# Mutating a helical minibinder against an mRNA interferase

The binder covers a loop-rich surface of an mRNA interferase from the Terrabacteria group. Aromatic side chains lie beside the target's C-terminal helix, and the rest of the site is largely polar, with several arginines and lysines.

Target sequence: MIRRGDIHSVNLDPTRGSEANKRRPAVIVSNNEANATATRLGRGVITVVPVTSNIERIYPFQVLLAAVDTGLDRNSKAQAEQIRSIAVERVGARLGVVPNAIMLEIDEALRLHLGL

Starting binder: MSEYVEEARRALAAGGSPGEILYQTFEAYEDGEITLEEVAEVVREAMKYFEKFGLTYKDLLDYLLENLDEEDEDDRKFLEENGDDIEEVILSQ

Folding the sequences together gives this model.
Amino acid sequence: MIRRGDIHSVNLDPTRGSEANKRRPAVIVSNNEANATATRLGRGVITVVPVTSNIERIYPFQVLLAAVDTGLDRNSKAQAEQIRSIAVERVGARLGVVPNAIMLEIDEALRLHLGL
Amino acid sequence: MSEYVEEARRALAAGGSPGEILYQTFEAYEDGEITLEEVAEVVREAMKYFEKFGLTYKDLLDYLLENLDEEDEDDRKFLEENGDDIEEVILSQ
Repeated sequence: MIRRGDIHSVNLDPTRGSEANKRRPAVIVSNNEANATATRLGRGVITVVPVTSNIERIYPFQVLLAAVDTGLDRNSKAQAEQIRSIAVERVGARLGVVPNAIMLEIDEALRLHLGL
Repeated sequence: MSEYVEEARRALAAGGSPGEILYQTFEAYEDGEITLEEVAEVVREAMKYFEKFGLTYKDLLDYLLENLDEEDEDDRKFLEENGDDIEEVILSQ
């Protein structure tokens, strides 16, 4: 089950040189009707916001994800400016969940990023 | 404006990731496909995004550096070696 606000391990596309899979946490931000359809069909896309544990700086288009609030192993941040769609097959195990209040902050970061 | 710069500008306007677009731009420069002036033009377009948040070119460089890991050594060296030159081209225009 893939639901908006859940944090999953995802296999992102390689960006440079290496063929090695790079797995990192990501917040599911696509709507649940679309998520259910992609899961049922076994194909299609899921839209995600990548997560990193590098929290030295939190930019205005990013949101802190405290480990205590989300179930992640470490304090992290959602990088709304890196929103992307990935094949549903690349979505792995659920690692945690973003509380509703923090999902509202992610919604606002996406509006800032997209100019909405 | 070259075709490369126009494509990058459209990708940024469509909500593309500033980091990914800039890393691809740096790679194109290192491959000899574009000039440093074209790199500076794409950086200037990305700066329009950062400036909306009160962020500077230094903030953009810090942002790009923080998103690199050990496998991105070429991108790190590029930024360390060319960051000042890119800024100089931007300021001269």

None of these binders has been made or assayed; structures and binding effects alike are computed.

At the outset, binder Tyr49, Phe50, Phe53, Leu55 and Tyr63 gather around the target's Tyr59–Pro60–Phe61 loop. Binder Glu20, Glu27, Asp59, Glu66 and Asp69 form salt bridges with target Arg84, Arg16, Arg57, Lys77 and Lys22, respectively. Each variant is built from and compared with the reference, the best design so far. All mutations are in the binder.

## Lys52→Arg/Glu71→Asp

This pair gives a predicted gain and becomes the reference. Lys52, in helix 3, has no lasting partner, whereas arginine hydrogen-bonds to the backbone of target Leu112. Loop position 71 makes no stable contact either way. A guanidinium suits the exposed carbonyls at a helix end, so Arg52 is a plausible cause, though the mutations are not separated.

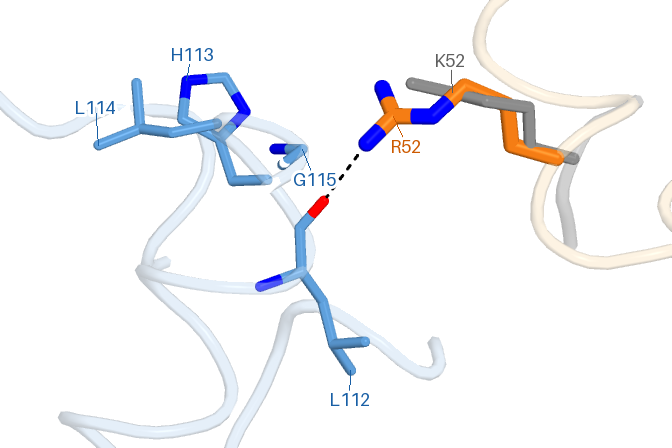
Lys52→Arg, with the old side chain gray, the new one orange, and target Leu112, His113, Leu114 and Gly115 blue. In every panel, a dashed line is a polar contact in that particular model; the text goes by what most predictions agree on, which may be fewer bonds.

## Phe53→His

Phe53→His is predicted to impair binding. Either ring reaches from helix 3 to target Pro60, Phe61 and Leu112, but the polar imidazole probably suits this hydrophobic patch less well. Binder Arg52 also loses its hydrogen bond to target Leu112.

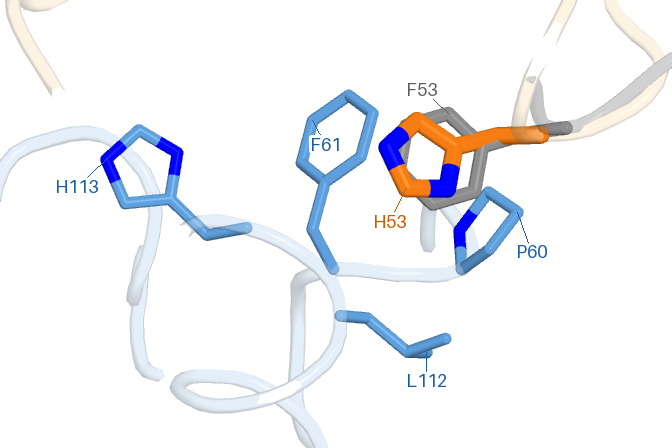
Phe53→His beside target Pro60, Phe61, Leu112 and His113.

## Phe53→Met

With Phe53→Met, predicted binding is reduced. Methionine keeps phenylalanine's partners, while nearby contacts rearrange, binder Leu55 trading target Tyr59 for Pro60. Hydrophobicity alone seems insufficient: a flexible chain may fit less snugly than a flat ring.

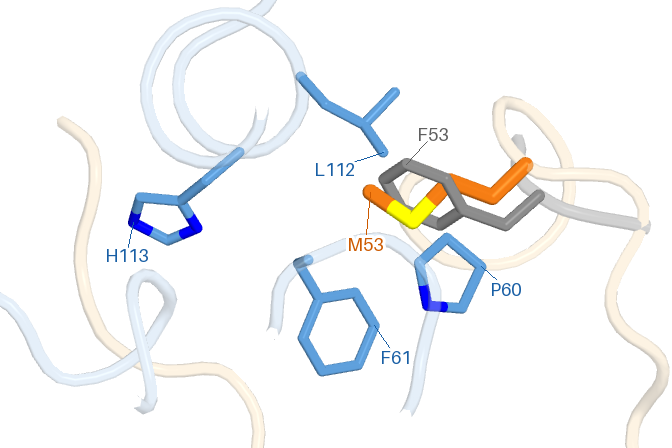
Phe53→Met with target Pro60, Phe61, Leu112 and His113.

## Ser17→Glu

Ser17→Glu leaves predicted binding about unchanged and is not kept. The loop serine only grazes target Glu81 and Gln82. Glutamate rests against both, but brings its charge close to that of Glu81, and binder Glu20 loses its salt bridge to target Arg84. These costs may cancel the added contact.

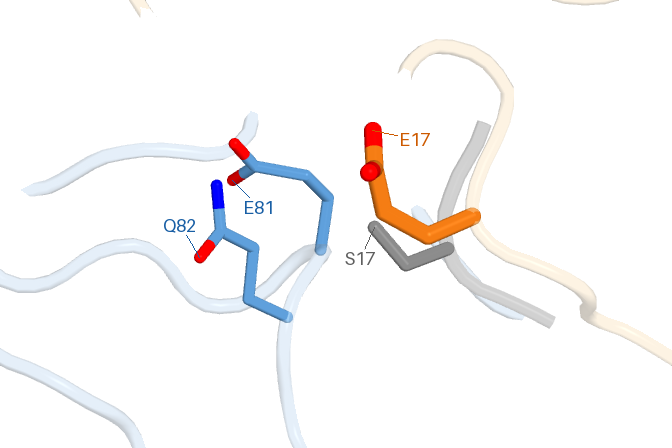
Ser17→Glu near target Glu81 and Gln82.

## Glu66→Asp/Asn67→Trp

This variant is about as likely to bind as the reference, by the model, and is set aside. In helix 4, Asp66 retains the salt bridge to target Lys77 and hydrogen-bonds to target Asn54, but approaches the target's like-charged Glu56. Trp67 exchanges hydrogen bonds to target Gln79 and Gln82 for packing against Arg16 and Gln82, apparently an even trade overall.

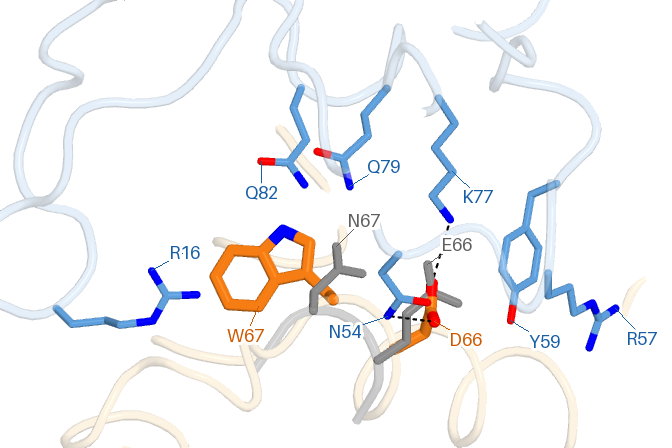
Glu66→Asp/Asn67→Trp among target residues including Arg16, Asn54, Lys77, Gln79 and Gln82.

## Tyr23→Leu

Tyr23→Leu is predicted to improve binding and joins Arg52 and Asp71 in the reference. The helix 2 tyrosine has no persistent target contact, and leucine merely brushes target Arg16. Binder Asn67 even loses its hydrogen bond to target Gln79, so the contacts do not explain the gain.

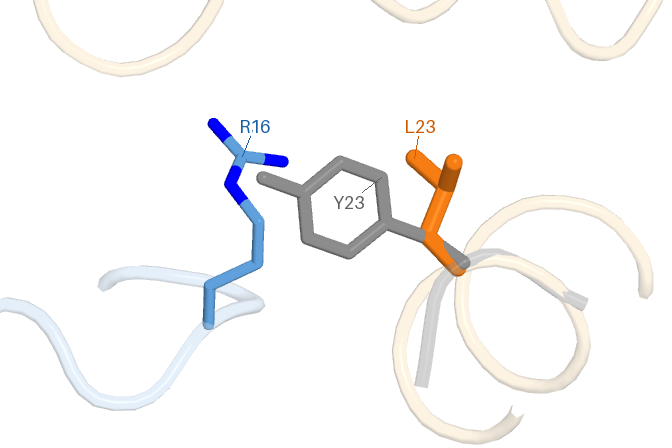
Tyr23→Leu beside target Arg16.

## Pro18→Ala/Arg52→Lys

Together these bring a large predicted loss. Pro18, at the start of helix 2, lightly touches target Glu81 and His113; alanine does not. Lysine gives up arginine's hydrogen bonds to the backbone of target Leu112 and His113. That fits a useful role for Arg52, although losing proline's rigidity could also matter.

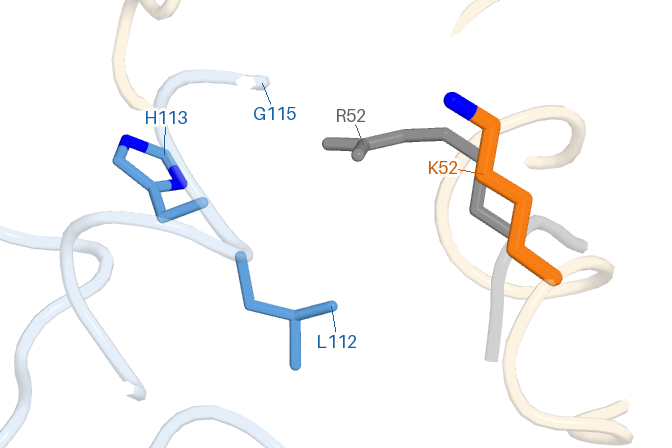
Arg52→Lys near target Leu112, His113 and Gly115.

## Glu27→Pro/Asp59→Phe

This variant is far less likely to bind, by the model, and cannot be placed reliably on the target. It removes the acids that pair with target Arg16 and Arg57, and proline may also distort helix 2. Either mutation could be responsible.

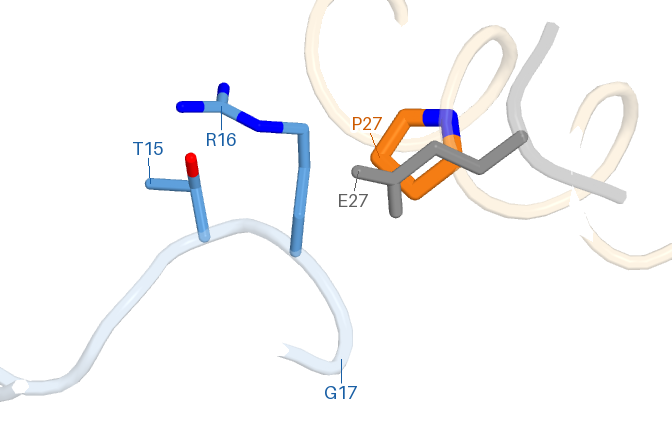
Glu27→Pro, with the variant laid onto the reference pose, near target Thr15, Arg16 and Gly17.

## Glu27→Leu/Leu55→Ala

Predicted binding is sharply reduced by this pair. Leu27 still lies against target Arg16 but cannot form the salt bridge, and the short Ala55, in the loop after helix 3, no longer reaches target Tyr59. A charge pair and a hydrophobic contact disappear together, so their shares are unknown.

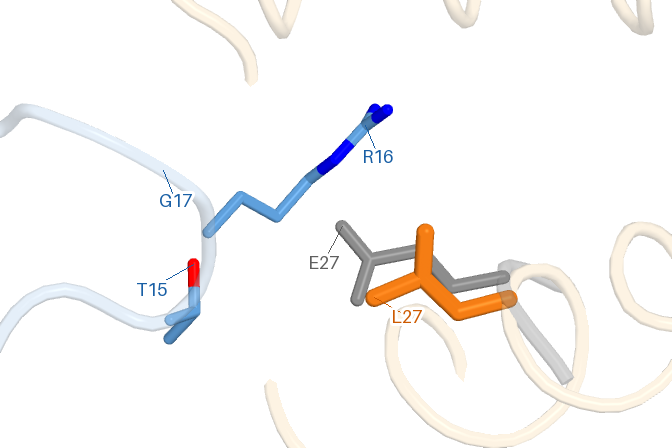
Glu27→Leu beside target Thr15, Arg16 and Gly17.

## Asp74→Ala

Asp74→Ala gives a predicted loss. This helix 5 aspartate only skims target Ser18 and Lys22. Alanine loses those contacts, and binder Asp72 loses its salt bridge to the same lysine. Asp74 may help maintain an acidic edge facing it.

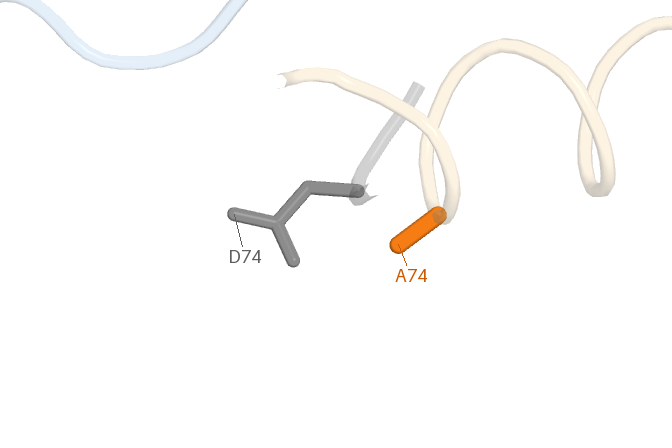
Asp74→Ala, with the reference binder laid onto the new pose and no target residue near enough to draw.

## Asp59→Gln

Asp59→Gln is predicted to impair binding severely. Aspartate, in helix 4, forms a salt bridge with target Arg57, while neutral glutamine makes only glancing contact with target Tyr59. The bridge from binder Asp72 to target Lys22 also goes. This single mutation suggests that the charge at 59 matters, though side-chain length changes too.

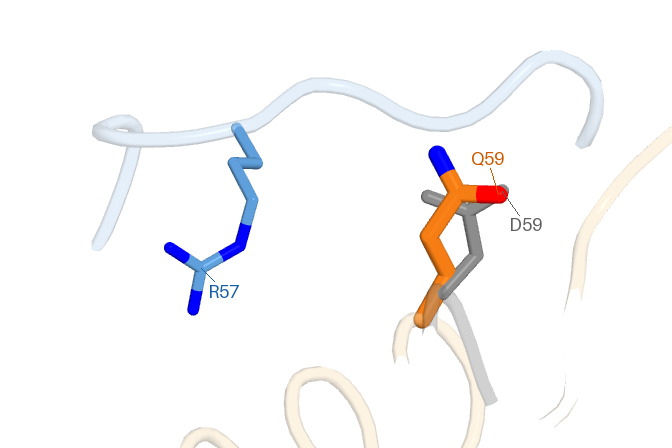
Asp59→Gln beside target Arg57.

## Glu27→Gln/Tyr49→Gln

The double glutamine variant is less likely to bind, by the model. Position 27 lets go of target Arg16. In helix 3, Tyr49 lies against target Phe61 and His113 and hydrogen-bonds to the histidine; glutamine reproduces none of this. Both the missing charge and the missing ring may contribute.

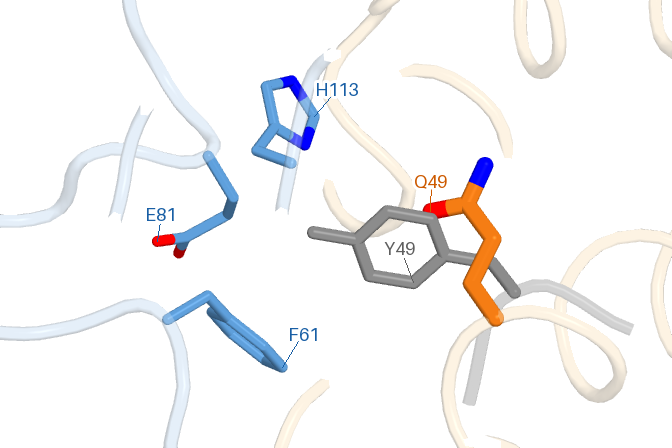
Tyr49→Gln with target Phe61, Glu81 and His113.

## Asp75→Lys

Asp75→Lys reduces predicted binding. The helix 5 aspartate pairs with target Arg16, whereas lysine finds no regular partner. Binder Glu27 loses that arginine as well, suggesting that charge reversal disrupts a shared acidic site for it.

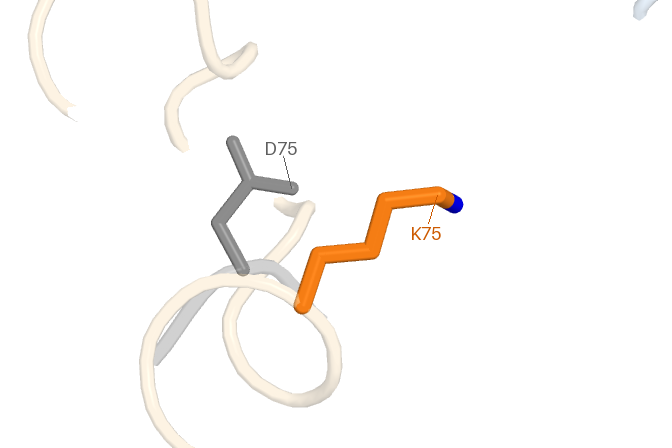
Asp75→Lys, with the reference binder laid onto the new pose and no target residue within drawing range.

## Tyr63→Gly/Glu66→Val

These mutations produce a large predicted loss, with no dependable bound arrangement. In the reference, binder Tyr63 sits against target Tyr59, Phe61 and Glu81, hydrogen-bonding to Tyr59 and Glu81, while binder Glu66 engages target Asn54 and Lys77. The variant removes both ring and charge, and its poorer helix formers may also weaken helix 4.

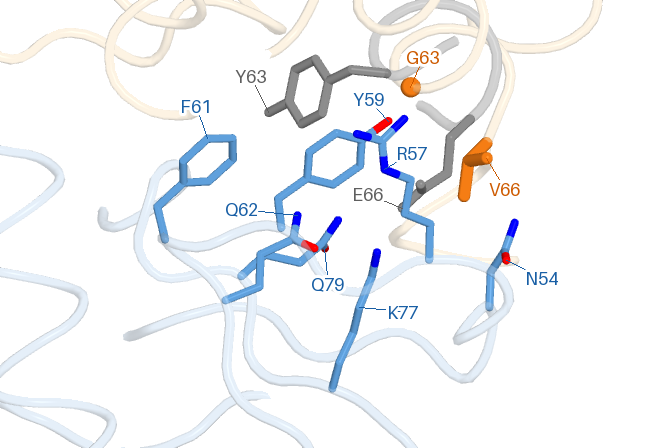
Tyr63→Gly/Glu66→Val, laid onto the reference pose, with target residues including Asn54, Tyr59, Phe61 and Lys77.

## Ser17→Ala/Glu27→Asp

Predicted binding falls steeply with this pair. Ala17 has only faint contact with target Gln82, where serine sits closely. Asp27 keeps the salt bridge to target Arg16 but loses glutamate's packing against it. Reach may matter alongside charge, though these modest changes do not fully explain so large a loss.

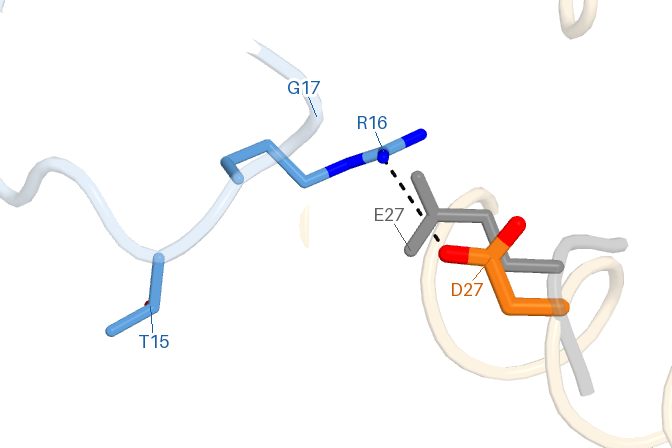
Glu27→Asp near target Thr15, Arg16 and Gly17.

## Asp62→Glu

Asp62→Glu is roughly neutral for predicted binding, so the reference stands. The longer helix 4 side chain turns a marginal contact with target Arg57 into a salt bridge. Meanwhile binder Glu27 loses its bridge to target Arg16, perhaps offsetting the benefit.

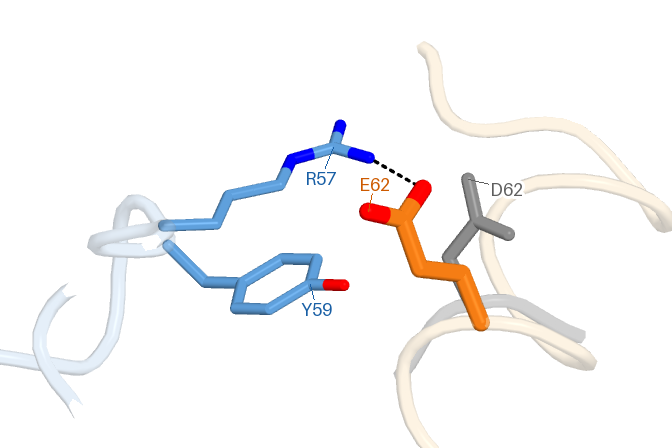
Asp62→Glu beside target Arg57 and Tyr59.

## Pro18→Gln/Phe53→Tyr

By the model, this variant is much less likely to bind. Tyr53 retains contact with target Pro60, Phe61 and Leu112, but Gln18 loses proline's light contacts, and binder Gly15 loses its backbone hydrogen bond to target His113. A loosened turn before helix 2, a hydroxyl in a nonpolar patch, or both could account for it.

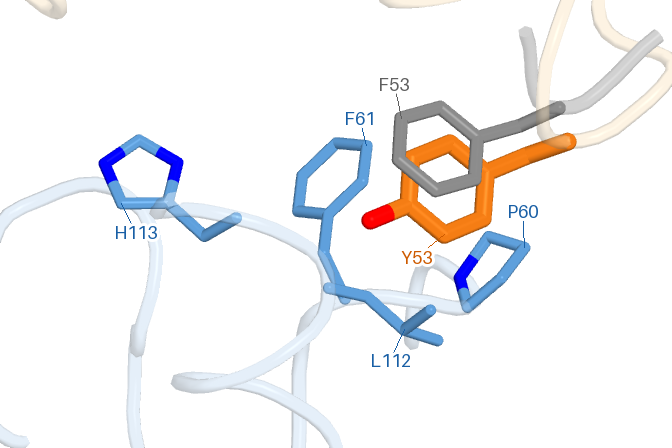
Phe53→Tyr with target Pro60, Phe61, Leu112 and His113.

## Ser17→His/Asp75→Glu

This combination gives a large predicted loss. His17 keeps contact with target Gln82 and adds a hydrogen bond. However, Glu75 fails to keep aspartate's salt bridge to target Arg16, and binder Asp72 parts from target Lys22. Carboxylate placement may be important at 75, but a cost from the bulkier histidine cannot be excluded.

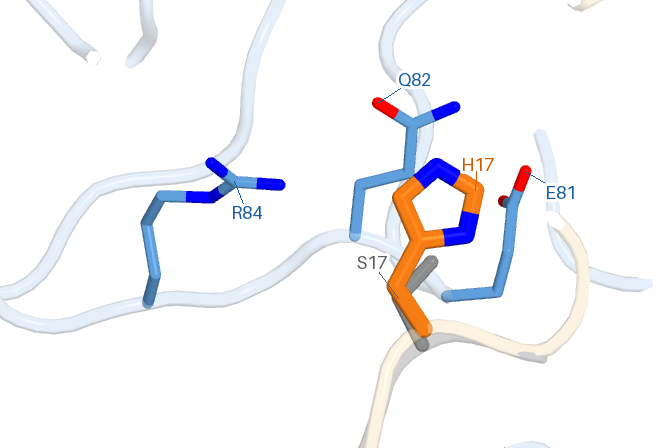
Ser17→His near target Glu81, Gln82 and Arg84.

## Phe53→Arg/Phe78→His

These mutations are predicted to impair binding greatly, leaving the binder's placement uncertain. Arginine puts a charge where Phe53 meets the hydrophobic patch, and histidine replaces the helix 5 phenyl ring that rests against target Arg16. The single mutations at 53 make arginine suspect, but His78 may contribute.

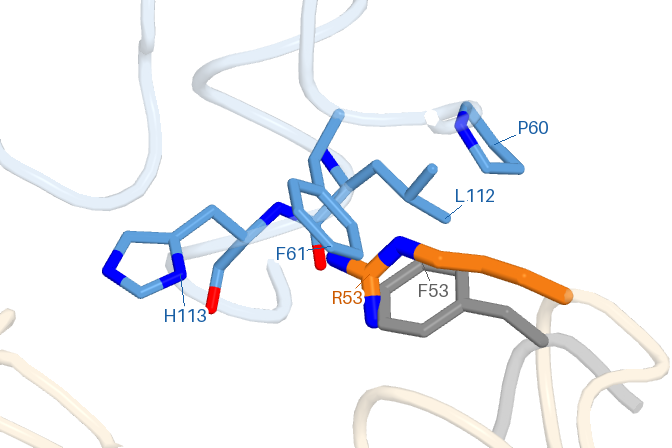
Phe53→Arg beside target Pro60, Phe61, Leu112 and His113.

## The resulting design

The best design overall carries Tyr23→Leu/Lys52→Arg/Glu71→Asp. Predicted binding is improved over the start, and the interface is confidently modelled.

Final binder: MSEYVEEARRALAAGGSPGEILLQTFEAYEDGEITLEEVAEVVREAMKYFERFGLTYKDLLDYLLENLDEDDEDDRKFLEENGDDIEEVILSQ

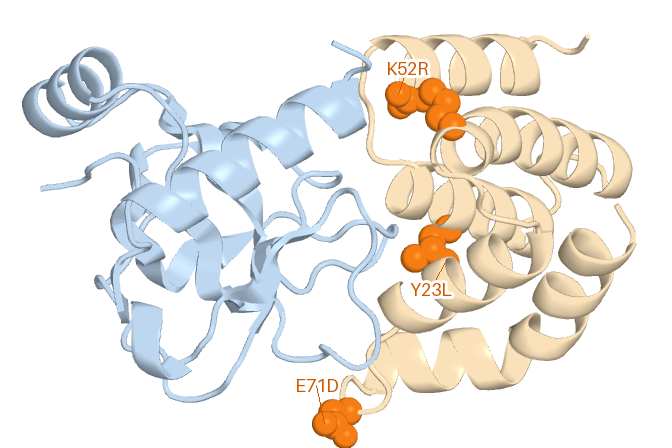
The final complex, with the target pale blue, the binder pale orange, and the side chains that differ from the start as orange spheres.

## What this target wants from a binder

The predictions favor a hydrophobic center over target Tyr59, Pro60, Phe61 and Leu112. Binder position 53 does best with phenylalanine, ahead of histidine or methionine. The binder's Tyr49, Leu55 and Tyr63 complete this center, and its Arg52 bonds to the end of the target's last helix, although the evidence for these comes from paired mutations.

Around the center, the predictions favor well-placed binder acids: Asp59 for target Arg57, Glu27 and Asp75 for target Arg16, and Asp72 and Asp74 near target Lys22. Either acid at binder position 66 can pair with target Lys77. Leucine is preferred to tyrosine at binder position 23, for reasons the contacts leave open.

The predictions argue against neutralizing or reversing these acids, stripping the central aromatics and, less certainly, replacing binder Pro18 or putting proline or glycine within the interface helices. Extra contacts at binder positions 17, 62 and 67 bring no predicted gain in the variants tried, each of which gives up an existing interaction along the way.